Interviewer: A helix-borne tryptophan stands out at this site on the target, a rhodanese domain-containing protein from Silvanigrellales. The target sequence is: MKKSEITIDEFALLKERNAKILIVDVREEWEYEVAHLPQSFLLTEKNFEQTVANSKNVECVIVVCHHGLRSMNATLYLRENGVGNARSLKGGIDAYSAKLDNSVPRY

The starting minibinder, 81 residues long, is: MEDPFKELGLKEGEPKEVEEKDVERIKRLLKKKYKGFQAFTIKSNGKKFKFFTFEHDGEEFVVAITKNKKGKLIARARLLY

This is the structural model for those sequences.
């Protein structure tokens, strides 16, 4: 059984080796507008089915929220709906900004 | 005191049109009443978001204010997790 959580360090390694991934943001639209991870997209009811389909073609689906709590629930939901490679980013965009990319503002 | 948004006239997840006087009142009340109060502005894609962040009962909270396309101030409030 694959882990449901991924740390910032593990995520950095995926990006370093150019792994095929999807980065899915599960916050509200206004939060995404303020700041988001590069190459991420907001998960919506409209794009959910396509996201499930696209997950089959990537190594991992990284699920992001502010501190990693909302994204844990979203990860479980995605796994129940066919995205077995979904993993919640521990510490969310806040940890990403602090540890990997200071250009992403923190709030 | 258990719902920090109620006395601000805000509800979590519900955008609310406010006036500058409301923004100043919210800022003063939060600064006086809650630990960890911070006020700052983030600019993103040409939009300004004014933030008031604070702590209550071990949780982090935010009030975010920005102008909509009609120039009206919109306040949004939520628990950060």
């Amino acid at each position: 059984m694959k882990k449901s959580e991924i740390t910032i360090d593990e995520f950095a390694l995926l990006k370093e080796r150019n792994a095929k991934i999807l980065i899915v943001d599960v916050r509200e639209e206004w939060e995404y507008e303020v700041a988001h991870l590069p190459q991420s997209f907001l998960l919506t009811e409209k794009n959910f089915e396509q996201t499930v389909a696209n997950s089959k073609n990537v190594e991992c689906v990284i699920v992001v929220c502010h501190h990693g709590l909302r994204s844990m629930n979203a990860t479980l939901y995605l796994r129940e709906n066919g995205v077995g490679n979904a993993r919640s980013l521990k510490g969310g965009i806040d940890a990403y900004s602090a540890k990997l990319d200071n250009s992403v503002p923190r709030y | 005191m258990e719902d920090p948004f109620k006395e601000l006239g805000l509800k979590e997840g519900e955008p609310k049109e406010v006036e500058e006087k409301d923004v100043e009142r919210i800022k003063r009340l939060l600064k006086k009443k809650y630990k960890g109060f911070q006020a700052f502005t983030i600019k993103s894609n040409g939009k300004k978001f004014k933030f008031f962040t604070f702590e209550h009962d071990g949780e982090e909270f935010v009030v975010a204010i920005t102008k909509n396309k009609k120039g009206k101030l919109i306040a949004r409030a939520r628990l950060l997790y």

How do they meet?

Designer: The binder lays its strands against the target's W30, V34 and Y107, while its tail lies beside target residues H66 to R70. All structures and outcomes here are computed, and none has been measured.

Interviewer: The first trial edits the binder's end residue, Y81V. What happens?

Designer: It is predicted to be helpful and becomes the current lead. Valine keeps tyrosine's contacts with target L69 and R70, including the backbone hydrogen bond to R70, so the ring seems dispensable. Binder R78 gains contact with R70 but loses its salt bridge to target E28. These shifts don't clearly explain the gain.

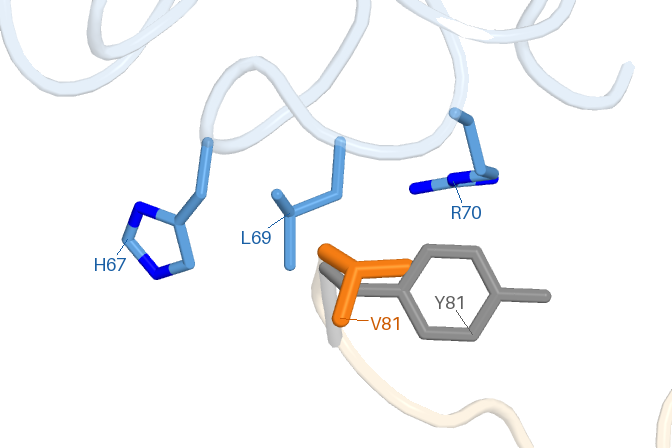
Y81V beside target H67, L69 and R70, with the old side chain gray, the new one orange and target residues blue. Throughout, dashed lines are the polar contacts of just the one model drawn; the description keeps to bonds found in a majority of the models.

Interviewer: What about F40K with V81A?

Designer: The pair comes out ahead in the prediction, and both are kept. On the first strand, K40 only grazes the target's Y107, where phenylalanine rested. A81 forms a backbone hydrogen bond with target H67, binder V62 meets Y107, and R78 regains its salt bridge. A smaller end residue may let the tail settle closer, but neither edit is isolated.

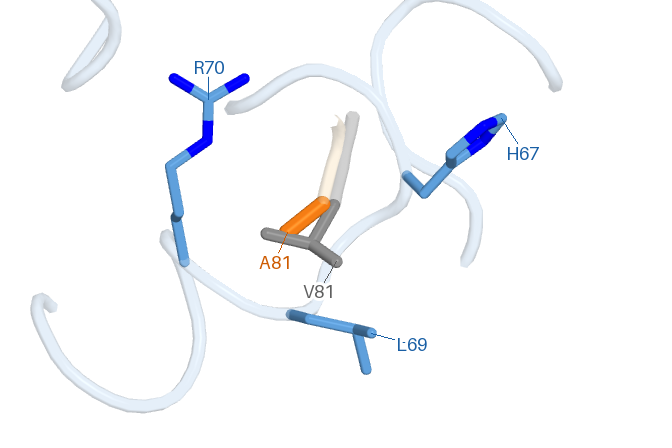
V81A near target H67, L69 and R70.

Interviewer: And N45H with R76L?

Designer: That is predicted to diminish binding, so both are dropped. Loop position 45 stays at the fringe of target E33, and leucine lies against target W30 as arginine did. Binder V62 loses Y107, though the cause of the decline is unclear.

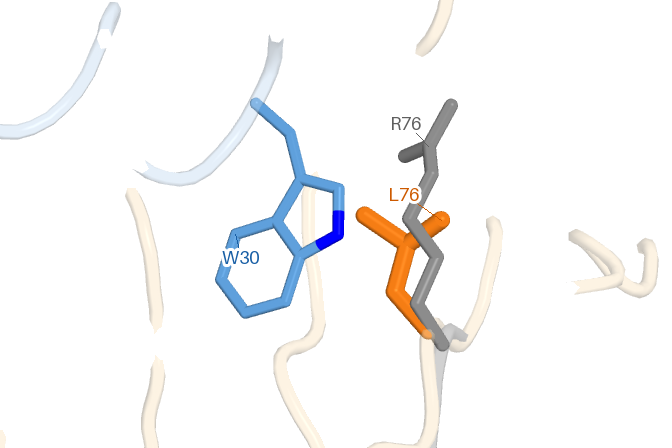
R76L beside target W30.

Interviewer: How do R78P and L80G fare?

Designer: They are predicted to be very harmful. Binder R78 had paired with target E28, and L80 had touched target H66 and Y107; now the binder cannot be placed reliably. Proline may disrupt the fourth strand, and glycine may loosen the tail.

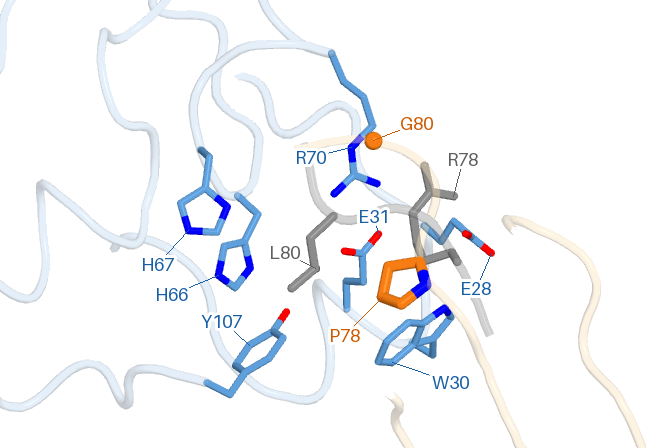
R78P and L80G with target E28, W30, E31, H66, H67, R70 and Y107.

Interviewer: What comes of F51V with L80K?

Designer: Together they are predicted to boost binding, and they join the current lead. On the second strand, V51 keeps target Y107 but gives up V34, which binder S44 also loses. K80 lies along target H66 and H67, hydrogen-bonds to the backbone of Y107, and bonds to R70 through its own backbone. This polar patch may suit lysine better than leucine, although the credit belongs to the pair.

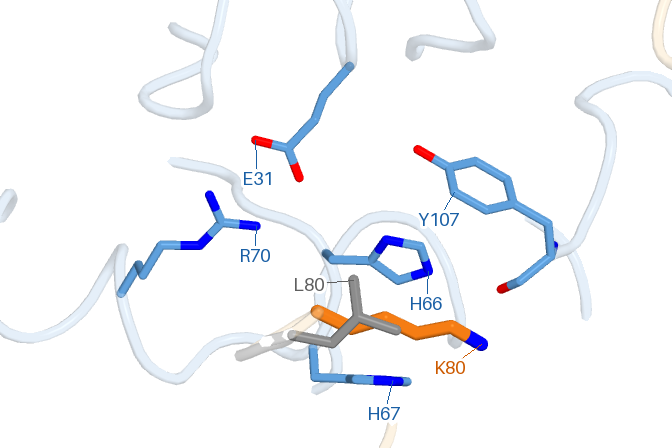
L80K among target E31, H66, H67, R70 and Y107.

Interviewer: And R76H with A81V?

Designer: This trial comes out behind in the prediction. Histidine still touches target W30. In the current lead, A81 makes backbone hydrogen bonds with target H67, L69 and R70, and these vanish, along with K80's bond to R70. A less secure tail is a plausible cause, but either edit could contribute.

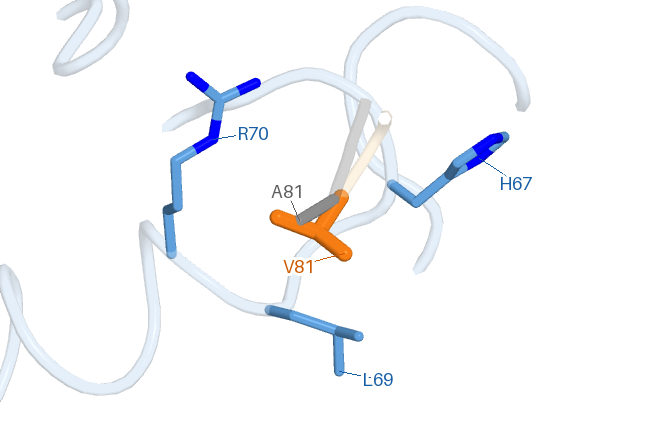
A81V against target H67, L69 and R70.

Interviewer: What if A81V comes with I42L instead?

Designer: The design falls far behind in the prediction. Binder I42, on the first strand, spans target V34, P105 and Y107, whereas leucine misses V34. V81 keeps the backbone bonds except the one to target R70. Since the tail is less disturbed than in the previous trial, isoleucine's shape probably matters.

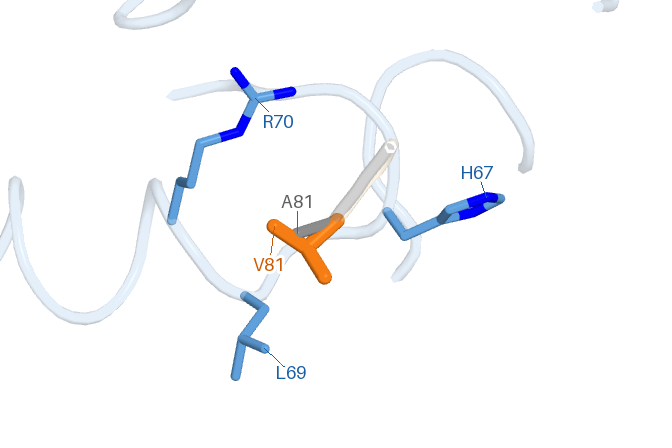
A81V alongside target H67, L69 and R70.

Interviewer: What does R78I do alone?

Designer: It is predicted to diminish binding sharply. In the current lead, R78 forms salt bridges with target E28 and E31, despite the target's positive R70 nearby. Isoleucine still touches W30 and E31 but cannot pair with the acids, which suggests that nonpolar contact is not enough here.

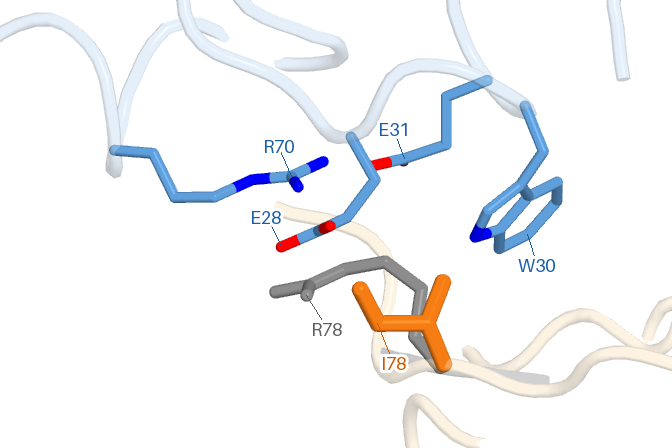
R78I with target E28, W30, E31 and R70.

Interviewer: How about I42N and F49L?

Designer: The prediction puts them far behind. N42 loses target P105 and Y107 and scarcely reaches V34. On the second strand, L49 keeps V34 but leaves target E33, and binder K47 loses its salt bridge there. A short polar residue probably suits the nonpolar patch poorly, though the edits' effects can't be separated.

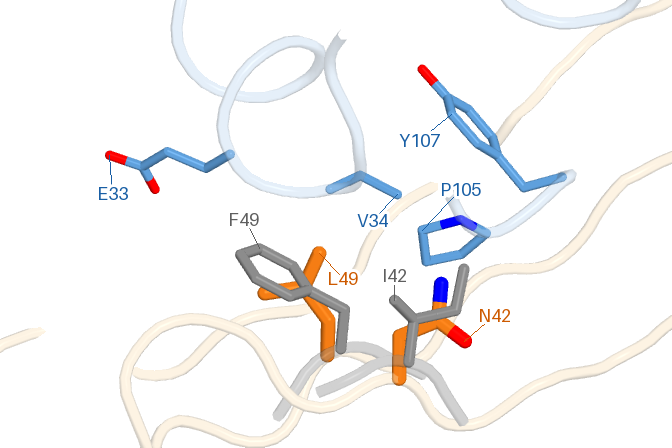
I42N and F49L facing target E33, V34, P105 and Y107.

Interviewer: And V62N?

Designer: That single edit is predicted to be very harmful. From the third strand, valine touches both target W30 and Y107. Asparagine keeps only Y107, and binder T53 loses its own contact with that tyrosine. An amide likely pays a price for shedding water between these aromatic residues.

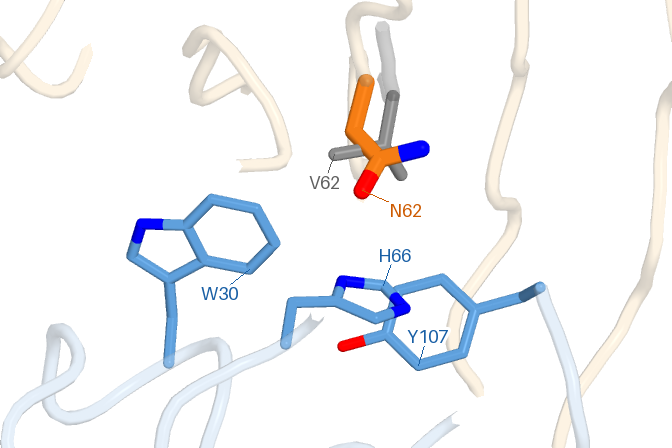
V62N near target W30, H66 and Y107.

Interviewer: What happens with E60T and R76V?

Designer: They are predicted to diminish binding greatly. Binder E60, on the third strand, hydrogen-bonds to target H67, while the shorter threonine finds no lasting partner. V76 stays against target W30, and A81 loses its backbone bond to target L69. The lost bonds may matter, but so may replacing the arginine.

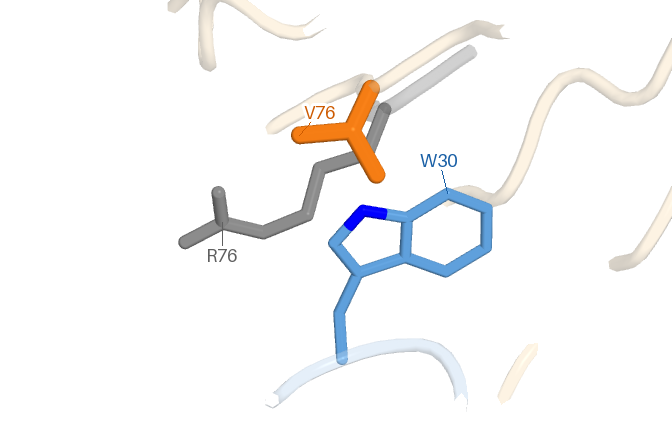
R76V next to target W30.

Interviewer: And I42Y with R76K?

Designer: These come out far behind in the prediction. Y42 keeps isoleucine's partners and adds a hydrogen bond to the backbone of target R106, while binder K40 loses its bond to that residue. K76 still meets target W30. Crowding by tyrosine is possible, but the contacts don't explain so large a drop.

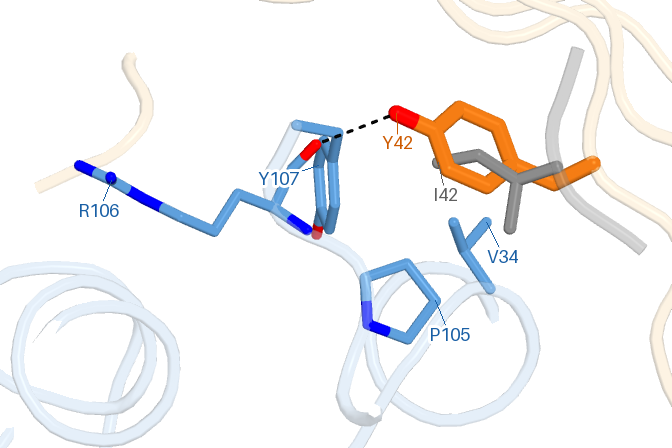
I42Y among target V34, P105, R106 and Y107.

Interviewer: How does R78Y fare?

Designer: It is predicted to be severely harmful. No dependable binding arrangement emerges, so new contacts can't be described. Tyrosine lacks the charge that paired with target E28 and E31, which fits the isoleucine result.

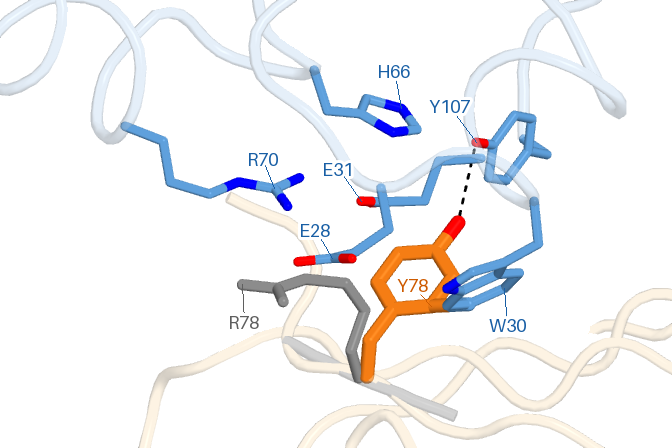
R78Y with target E28, W30, E31, H66, R70 and Y107.

Interviewer: What about K80Q?

Designer: It is predicted to be harmless, finishing about level, so the current lead keeps lysine. Glutamine preserves the bonds to target R70 and Y107, stays against H67 and adds a hydrogen bond to H66. Positive charge appears unnecessary at this position.

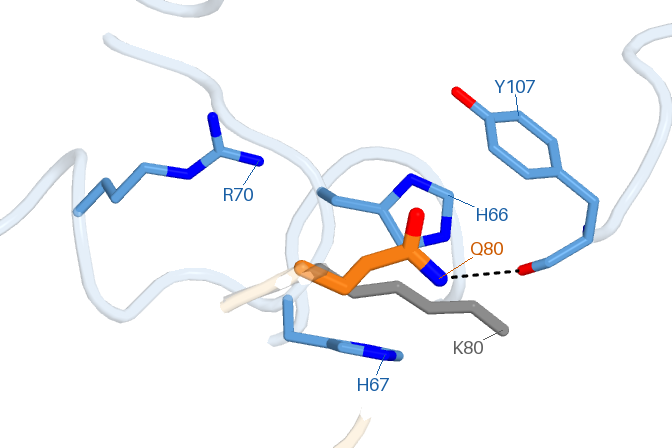
K80Q beside target H66, H67, R70 and Y107.

Interviewer: And F49H with A81W?

Designer: In the prediction, that pair lands far behind. H49 retains target E33 and V34, though it is more polar than phenylalanine. W81 rests on target L69 and R70 but loses alanine's backbone bonds. Its bulk may push the tail away, although neither edit is isolated.

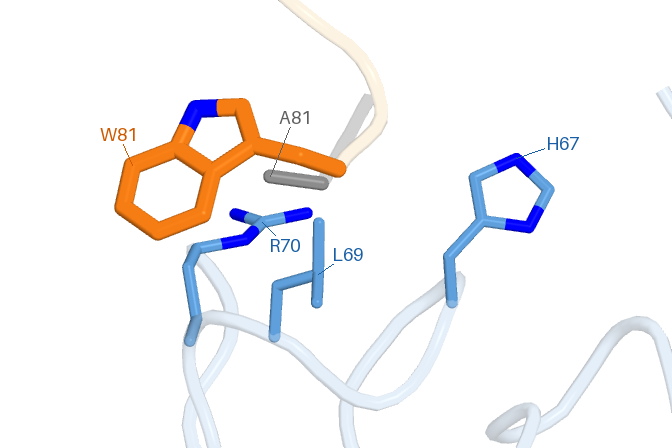
A81W near target H67, L69 and R70.

Interviewer: What do K40M and A64T do?

Designer: They are predicted to be harmful. M40 trades lysine's hydrogen bond to the backbone of target R106 for contact with Y107. T64, on the third strand, touches target W30 as alanine did. Either the lost bond or extra bulk beside the tryptophan could be responsible.

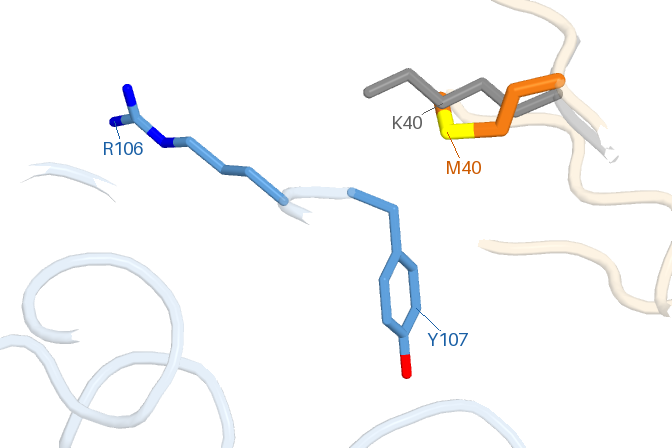
K40M beside target R106 and Y107.

Interviewer: And R78L together with K80Q?

Designer: The combination is predicted to diminish binding steeply. L78 touches target W30 and E31 without the salt bridges, and Q80 here lacks the contacts with target H67 and R70. Because K80Q alone changes little, losing the arginine is the likely cause.

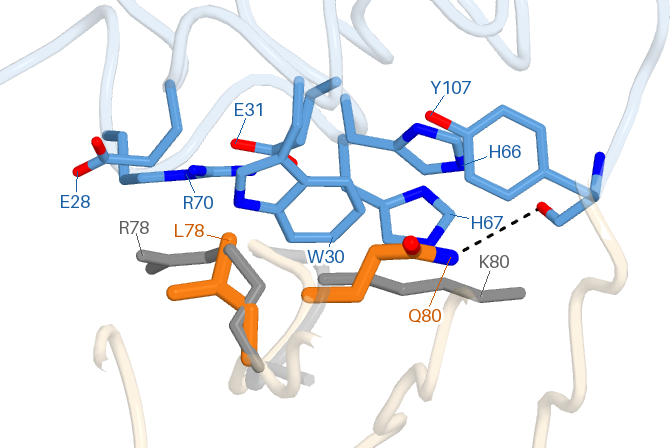
K80Q and R78L with target E28, W30, E31, H66, H67, R70 and Y107.

Interviewer: How does K80H compare?

Designer: It comes out behind in the prediction. Like glutamine, H80 hydrogen-bonds to target H66 and the backbone of Y107. However, it loses target H67 and the backbone bond to R70, and binder T53 slips off Y107. A rigid ring may follow this surface less well than a flexible polar chain.

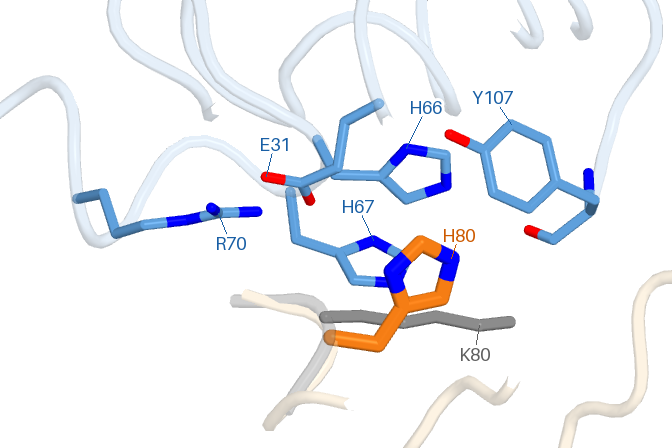
K80H among target E31, H66, H67, R70 and Y107.

Interviewer: Which design is best overall?

Designer: The one carrying F40K, F51V, L80K and Y81A, which comes out far ahead of the start in the prediction and has a confidently modelled interface. Its sequence is: MEDPFKELGLKEGEPKEVEEKDVERIKRLLKKKYKGFQAKTIKSNGKKFKVFTFEHDGEEFVVAITKNKKGKLIARARLKA

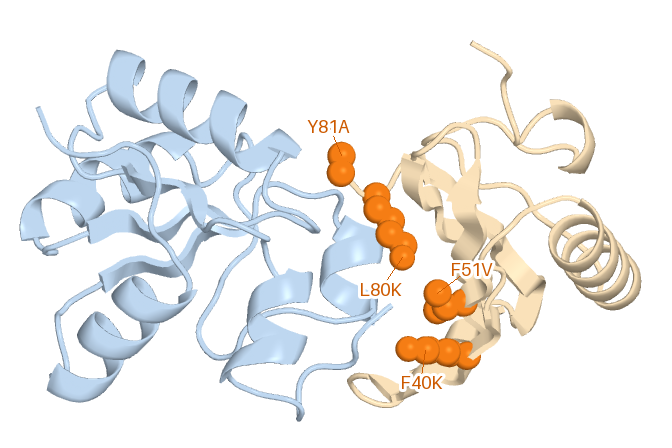
The whole final complex, with the target pale blue, the binder pale orange and side chains that differ from the start as orange spheres.

Interviewer: So what does this target want from a binder?

Designer: The predictions favor a nonpolar center with polar partners around it. The clearest evidence, from single edits, supports arginine at binder position 78, pairing with target E28 and E31, and valine at 62, against target W30 and Y107. Position 80 does best with a flexible polar side chain, either lysine or glutamine.

Paired edits give more tentative support to binder I42 and F49 around target V34, R76 and a small A64 against target W30, and E60 and K40 hydrogen-bonding to target H67 and R106 respectively. Alanine at 81 appears to leave the tail's backbone free to bond with the target's.

The predictions argue against removing the charge at 78, putting asparagine into the nonpolar center, reshaping the side chain at 42, or placing rings at 80 and 81.